# A Minibinder Against a Peptidoglycan-Binding Domain Protein from Streptomyces

The target is a peptidoglycan-binding domain-containing protein from Streptomyces, and the binder is a small helical protein.

Target sequence: TPTPTPPAADPDGPGTLREGATGPEVTELQERLLRIPDVYRDGSTSGRYDPALTAAVARFQLWYGIRGDETGVYGNDTRLALESRTAPVVD

Starting binder sequence: SSFEDEELLKEMVEFIKSLSEEELQDLLRELGEEGPDPELVDALIKFVAILKATGEASVSHFSPEEIRKLRIIYPDFKKIYEERKAEQ

A model of the two together, with the target as the first chain:
Amino acid sequence: TPTPTPPAADPDGPGTLREGATGPEVTELQERLLRIPDVYRDGSTSGRYDPALTAAVARFQLWYGIRGDETGVYGNDTRLALESRTAPVVD
Amino acid sequence: SSFEDEELLKEMVEFIKSLSEEELQDLLRELGEEGPDPELVDALIKFVAILKATGEASVSHFSPEEIRKLRIIYPDFKKIYEERKAEQ
Repeated sequence: TPTPTPPAADPDGPGTLREGATGPEVTELQERLLRIPDVYRDGSTSGRYDPALTAAVARFQLWYGIRGDETGVYGNDTRLALESRTAPVVD
Repeated sequence: SSFEDEELLKEMVEFIKSLSEEELQDLLRELGEEGPDPELVDALIKFVAILKATGEASVSHFSPEEIRKLRIIYPDFKKIYEERKAEQ
């Protein structure tokens, strides 16, 4: 398998989430998106990055002017913007 | 008709795949800012999201109402692109 050194050709960078990803990082993304008005219709906290979540991320990116990540992909620019607009989940 | 719906979605797939990510984002932003009905723009965003997520988008991915919305918004979306190309 490849070394831990990230390849320069990876446009998404480490920590990027996209269709097919699963786990607590996806659940946190879903929880945060549910707190943004009118972005994640039919939303769930399934922990699975499905086409509905892809649409919600794309909608968030468009509405908030995030341009550094691929449409529908939760990369560093989108993460920064979302985290800045949502406090850590405390309830 | 379902034939006409499949032709629309096939054209949309080919067109959107031909765009750079920057072009796609610029066009969506411009379309959203000058606001047709937000639900029309939302249908297009869903189309793009499904295409990005799965590599394909066909009649089976959308309700008839969503396809109706795409039929309405797609000409406006493409017109913005053509106007930008004409200015180059």

Every structure and every effect on binding described here is computed by a structure prediction model, not measured.

1. The first candidate combines F3E, E34Q and D42Q, and it is predicted to strongly destabilize the complex. In the working design, binder D42 on helix 3 forms salt bridges with target R41 and R59, while F3 and E34 have no steady contact with the target. The changed binder has no reliable predicted placement, so its new contacts cannot be read. Glutamine is neutral and cannot keep the salt bridges, which may explain the loss, but the three changes are not separated here. The working design stays as it was.

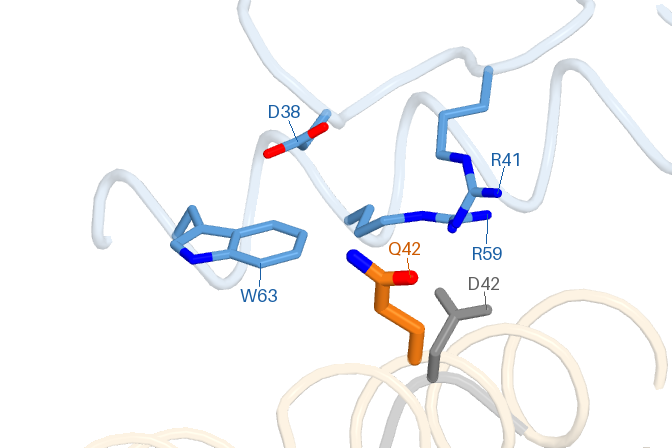
D42Q, with the old side chain in gray, the new one in orange and target residues D38, R41, R59 and W63 in blue. Here and below, any dashes link polar atoms that lie close in one sampled model; the text goes by what most predictions agree on, which may be fewer bonds.

2. I45Q is made alone, and the predicted effect is strongly negative. Binder I45 sits on helix 3 and packs against target A58, R59 and L62. No trustworthy pose is predicted for the Q45 version. The likely reason is polarity: glutamine is a poor replacement for a greasy side chain resting on A58 and L62. The change is dropped.

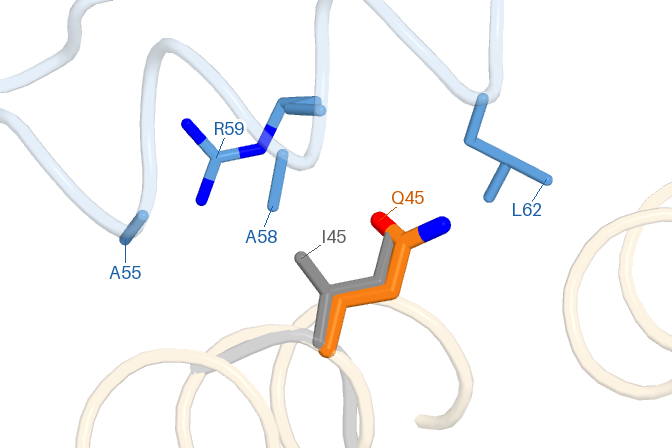
I45Q, laid onto the earlier design's pose, near target residues A55, A58, R59 and L62.

3. This candidate carries L28Q, D42K and I45V, and it is predicted to destabilize the complex strongly. Before the changes, binder L28 on helix 2 packs on target L62, D42 pairs with R41 and R59, and I45 covers A58, R59 and L62. The new contacts cannot be read with any confidence. D42K probably hurts, since it sets a positive charge facing two target arginines, but the shares of L28Q and I45V remain unknown. None of the three is kept.

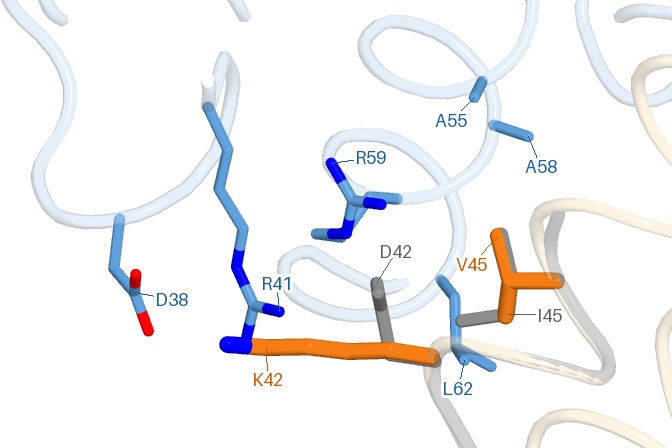
I45V and D42K, laid onto the earlier design's pose, near target residues D38, R41, A55, A58, R59 and L62.

4. D42Q is now tried by itself. It is predicted to destabilize the complex strongly, so this change alone is enough to bring about a loss of the kind seen in the first candidate. Binder D42 gives target R41 and R59 a negative partner; Q42 is similar in size but uncharged. The missing charge is therefore the likeliest cause, although the pose of the variant is too uncertain to show what replaces the salt bridges. D42 remains.

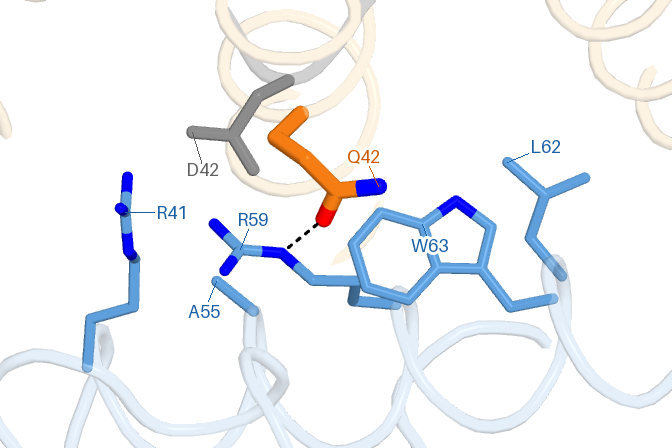
D42Q as a single change, near target residues R41, A55, R59, L62 and W63.

5. L24T, R29K and K52L come together, with a strongly negative predicted effect. In the working design, binder L24 only grazes target T71, R29 lies near the like-charged R67, and K52 on helix 3 forms a salt bridge with E70. R29K leaves a positive charge beside R67, so it offers no relief there. K52L removes the charge that pairs with E70, a plausible contributor, but the trio cannot be untangled and its pose is unreliable. The working design is unchanged.

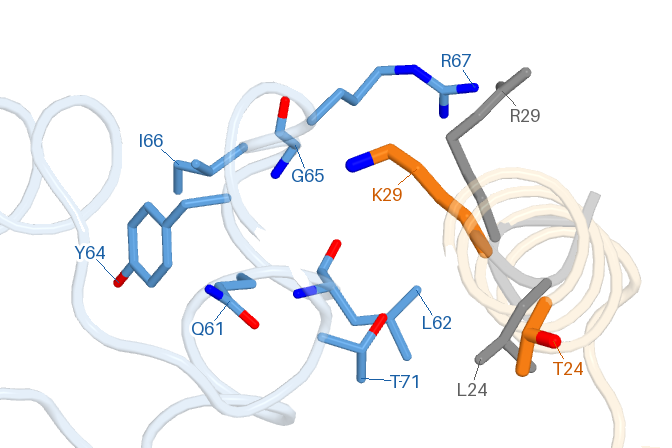
R29K and L24T, laid onto the earlier design's pose, near target residues Q61, L62, Y64, G65, I66, R67 and T71.

6. E21I is a single change on helix 2, and it is predicted to destabilize the complex strongly. Binder E21 has a mixed role: its negative charge lies close to target E70, which is unfavorable, yet its side chain hydrogen-bonds to T71, including that residue's backbone, and packs on E70 and T71. Isoleucine would remove the charge clash but cannot form the hydrogen bonds, whose loss probably matters more. No dependable pose shows what I21 does instead. E21 is retained.

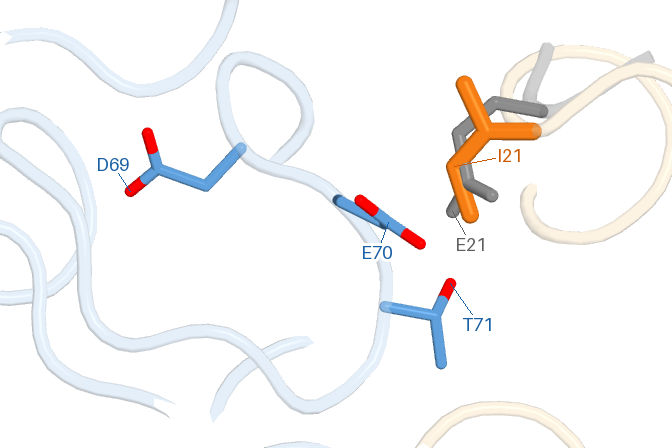
E21I, laid onto the earlier design's pose, near target residues D69, E70 and T71.

7. D26A, L28R and A53H are combined, and the predicted effect is again strongly negative. Binder D26 forms a salt bridge with target R67, L28 packs on L62, and the small A53 on helix 3 fits against E19 and T54. The changes remove a charge, place a charge where a greasy side chain sat, and add bulk at a tight contact. Any of these could be harmful, and without a reliable pose they cannot be ranked. All are set aside.

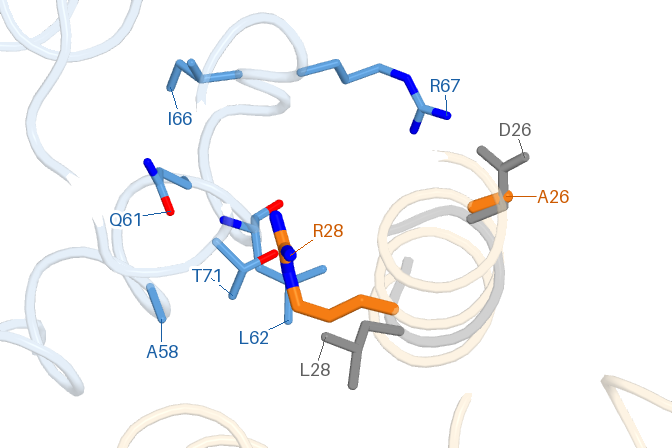
L28R and D26A, laid onto the earlier design's pose, near target residues A58, Q61, L62, I66, R67 and T71.

8. The next candidate joins R29Y, L40Y and I45L, and its predicted effect is close to neutral. Y29 replaces an arginine beside target R67 with a ring that packs on Q61, L62, G65 and R67, and its side chain hydrogen-bonds to the backbone of Q61 and I66. L45 covers the same A58, R59 and L62 as I45 did, and position 40 has no steady contact either way. Binder A53 loses its packing on T54. The contacts do not explain why the gains at 29 bring no overall benefit. The changes are not carried forward.

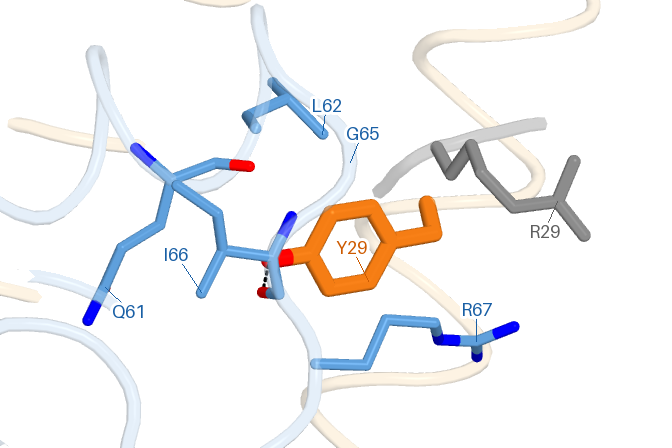
R29Y, near target residues Q61, L62, G65, I66 and R67.

9. G32K is a single change near the end of helix 2, and it is predicted to stabilize the complex strongly. Glycine has no side chain, and G32 has no steady contact with the target. K32 packs on target L62 and W63, probably because the long carbon chain of lysine can lie against these hydrophobic residues. K32 joins the working design.

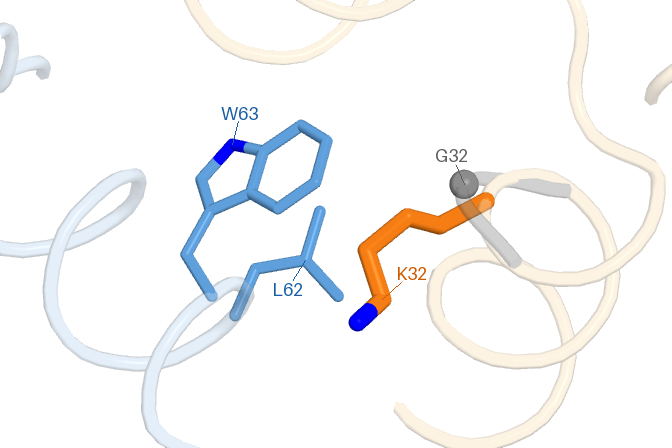
G32K, near target residues L62 and W63.

10. E21M is made alone on the design that now contains K32. The predicted effect is strongly negative. Binder E21 still packs on target E70 and hydrogen-bonds to T71 and its backbone. Methionine is long and flexible but, like isoleucine before it, lacks the oxygens of the acid, which suggests that this position needs polar bonding more than hydrophobic contact. The pose of M21 is too uncertain to test that idea. E21 stays.

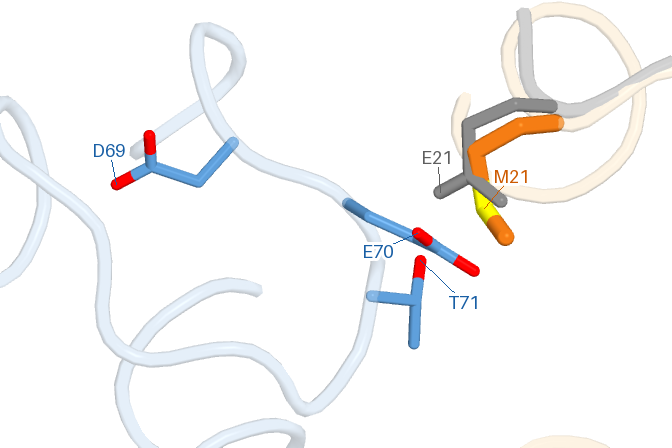
E21M, laid onto the earlier design's pose, near target residues D69, E70 and T71.

11. R29I, K32I and K52Q are introduced together, and they are predicted to destabilize the complex. I29 still packs on target R67, and I32 still packs on L62 and W63, so those contacts look preserved. The visible loss is at K52, whose salt bridge with E70 and packing on T71 shrink to a light touch from the neutral Q52; binder A53 also leaves P51. The lost charge pair may be the main cost, though the group does not prove it. The working design keeps R29, K32 and K52.

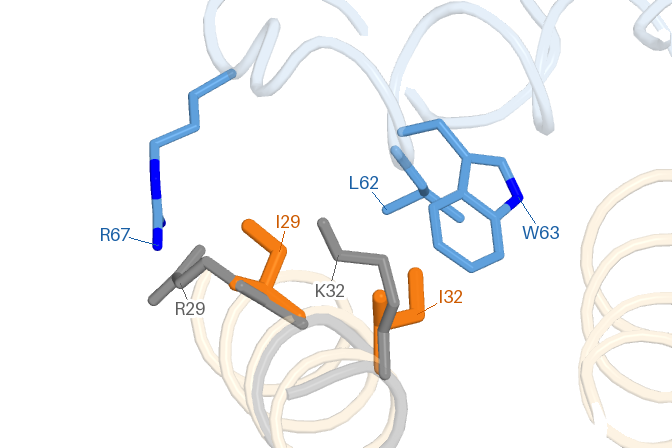
K32I and R29I, near target residues L62, W63 and R67.

12. D26S, L28I and R29F change neighboring parts of helix 2, and together they are predicted to stabilize the complex. F29 packs on target L62, G65, I66 and R67, replacing an arginine that crowded the like-charged R67. I28 packs more fully on L62, while S26 only grazes R67. Elsewhere the K32 side chain gains hydrogen bonds to the backbone of L62 and W63, whereas D42 loses its salt bridge with R41. Trading a repelled charge for an aromatic ring is a likely benefit, but the changes are not separated. All three are carried forward.

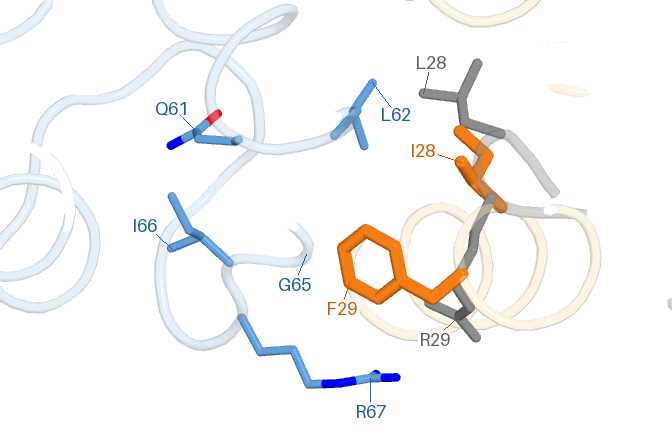
R29F and L28I, near target residues Q61, L62, G65, I66 and R67.

13. S26D, F29Y and V41I form the next candidate, which is predicted to destabilize the complex. D26 regains a salt bridge with target R67, and I41 packs on W63 just as V41 did. Y29, however, has no steady contact, where F29 packed on L62, G65, I66 and R67. That lost packing is the likeliest reason, with the caution that E21 also gives up its hydrogen bond to the backbone of T71. The changes are not adopted.

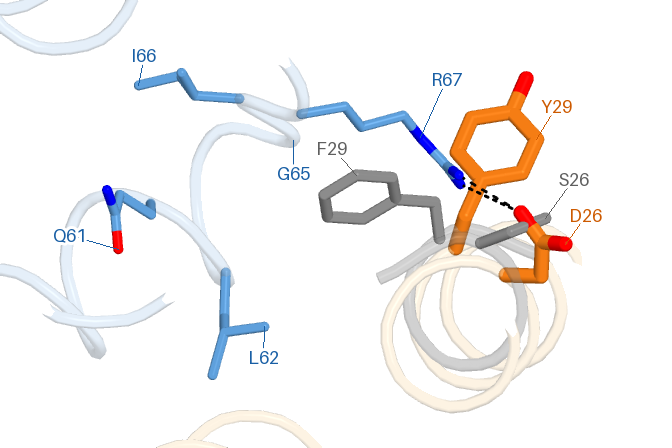
F29Y and S26D, near target residues Q61, L62, G65, I66 and R67.

14. Q25M, S26D and K32V are made together, with a strongly negative predicted effect. In the working design, the Q25 side chain hydrogen-bonds to target T71 and to the backbone of D69, and K32 bonds to the backbone of L62 and W63 while packing on W63. Methionine and valine cannot replace those hydrogen bonds, a probable source of the loss. The pose is unreliable, and the group leaves the shares unresolved. Q25, S26 and K32 stay.

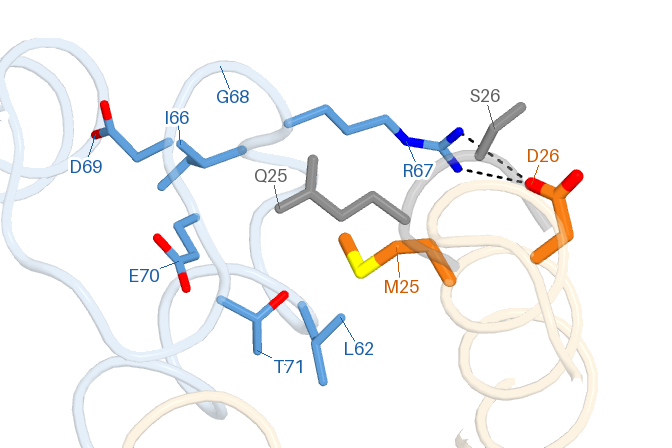
Q25M and S26D, near target residues L62, I66, R67, G68, D69, E70 and T71.

15. I28L, I45L and E87A are combined, and the candidate is predicted to stabilize the complex. L45 packs on target A58, R59 and L62, where I45 covered R59, L62 and W63. L28 touches L62 and T71 only lightly, and position 87 has no steady contact before or after. Q25 and K32 exchange some hydrogen bonds for packing on R67 and L62. These mixed shifts do not clearly explain the gain. L28, L45 and A87 enter the working design.

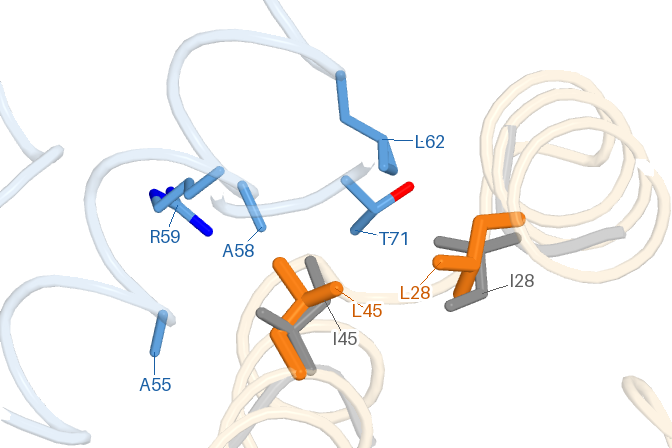
I45L and I28L, with the old binder laid onto the new pose, near target residues A55, A58, R59, L62 and T71.

16. F29M, K32F and L45M alter three contact positions at once, and the complex is predicted to be strongly destabilized. F29 packs on target L62, G65 and R67, K32 on L62 and W63, and L45 on A58, R59 and L62. The replacements are all hydrophobic, so greasiness alone does not seem to be enough. K32F gives up lysine's charge and F29M gives up an aromatic ring, but no reliable pose shows which change does the harm. None is kept.

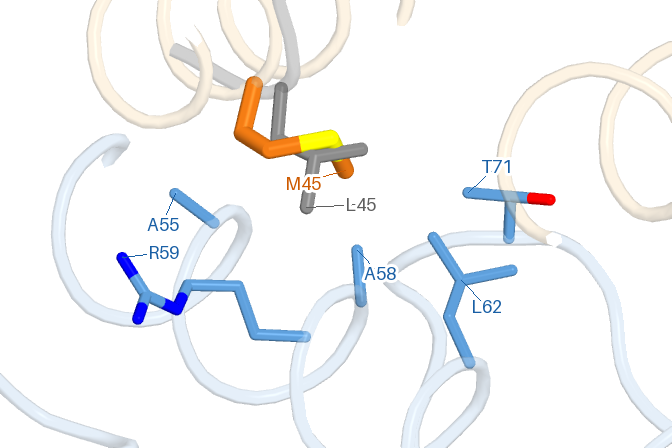
L45M, near target residues A55, A58, R59, L62 and T71.

17. S26D, K46L and R68K are tried together, and the predicted effect is essentially neutral. D26 only grazes target R67, L46 lightly touches P51 and A55 where K46 touched A55 alone, and position 68 has no steady contact with either residue. Such marginal contacts fit a result with little change. The working design stands.

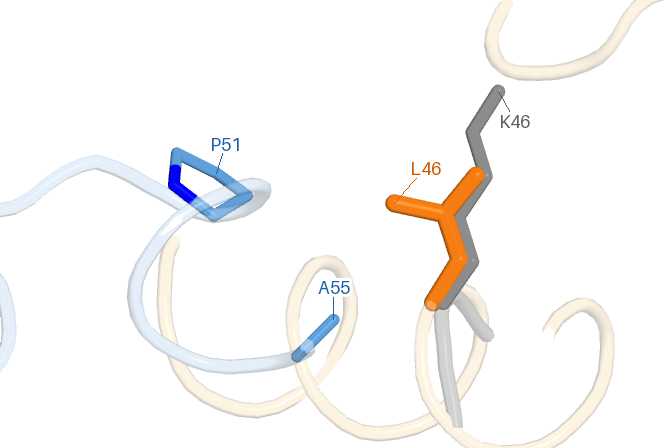
K46L, near target residues P51 and A55.

The best design is therefore the one reached with I28L, I45L and E87A. Compared with the starting binder it carries D26S, R29F, G32K, I45L and E87A, and its predicted binding is far stronger.

Final binder sequence: SSFEDEELLKEMVEFIKSLSEEELQSLLFELKEEGPDPELVDALLKFVAILKATGEASVSHFSPEEIRKLRIIYPDFKKIYEERKAAQ

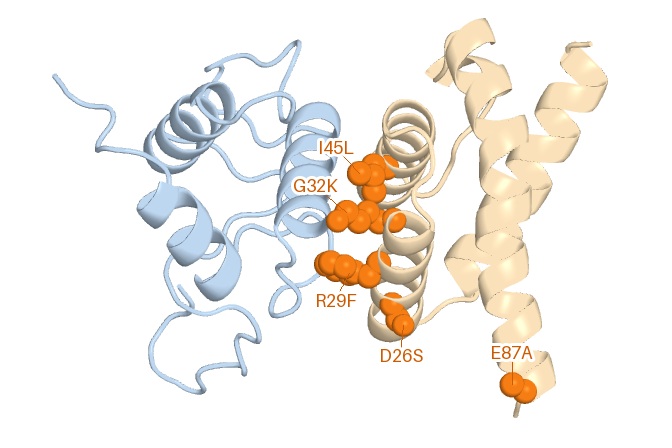
The whole final complex, with the target in pale blue, the binder in pale orange and the side chains that differ from the start as orange spheres.

What this target wants, as far as the predictions show, is a two-helix interface with a specific kind of side chain at each main position. On helix 3, position 42 favors an acid facing target R41 and R59: neutral glutamine fails even alone, and lysine appears only in a failing group. Position 45 favors leucine or isoleucine against A58, R59 and L62; glutamine fails alone, while valine and methionine appear only in losing groups. Position 52 appears to want a base to pair with E70, though its replacements were never tested singly.

On helix 2, position 21 favors glutamate for its hydrogen bonds to T71, despite the nearby E70, and two hydrophobic replacements each fail alone. Position 32 favors lysine over glycine, with L62 and W63 as its partners; isoleucine, valine and phenylalanine there occur only in losing groups. Position 29 seems best served by phenylalanine over L62, G65 and R67, with less certainty, because it arrived with other changes and tyrosine gave mixed results. Q25 is best left as a hydrogen-bonding residue, and position 28 accepts leucine or isoleucine. Position 26 looks less demanding, since serine and aspartate both occur in well-predicted designs.

The predictions therefore favor keeping the charged and hydrogen-bonding residues that meet R41, R59, E70 and T71, and building hydrophobic contact around L62 and W63. They advise against neutralizing D42, making E21 greasy or placing a polar side chain at position 45.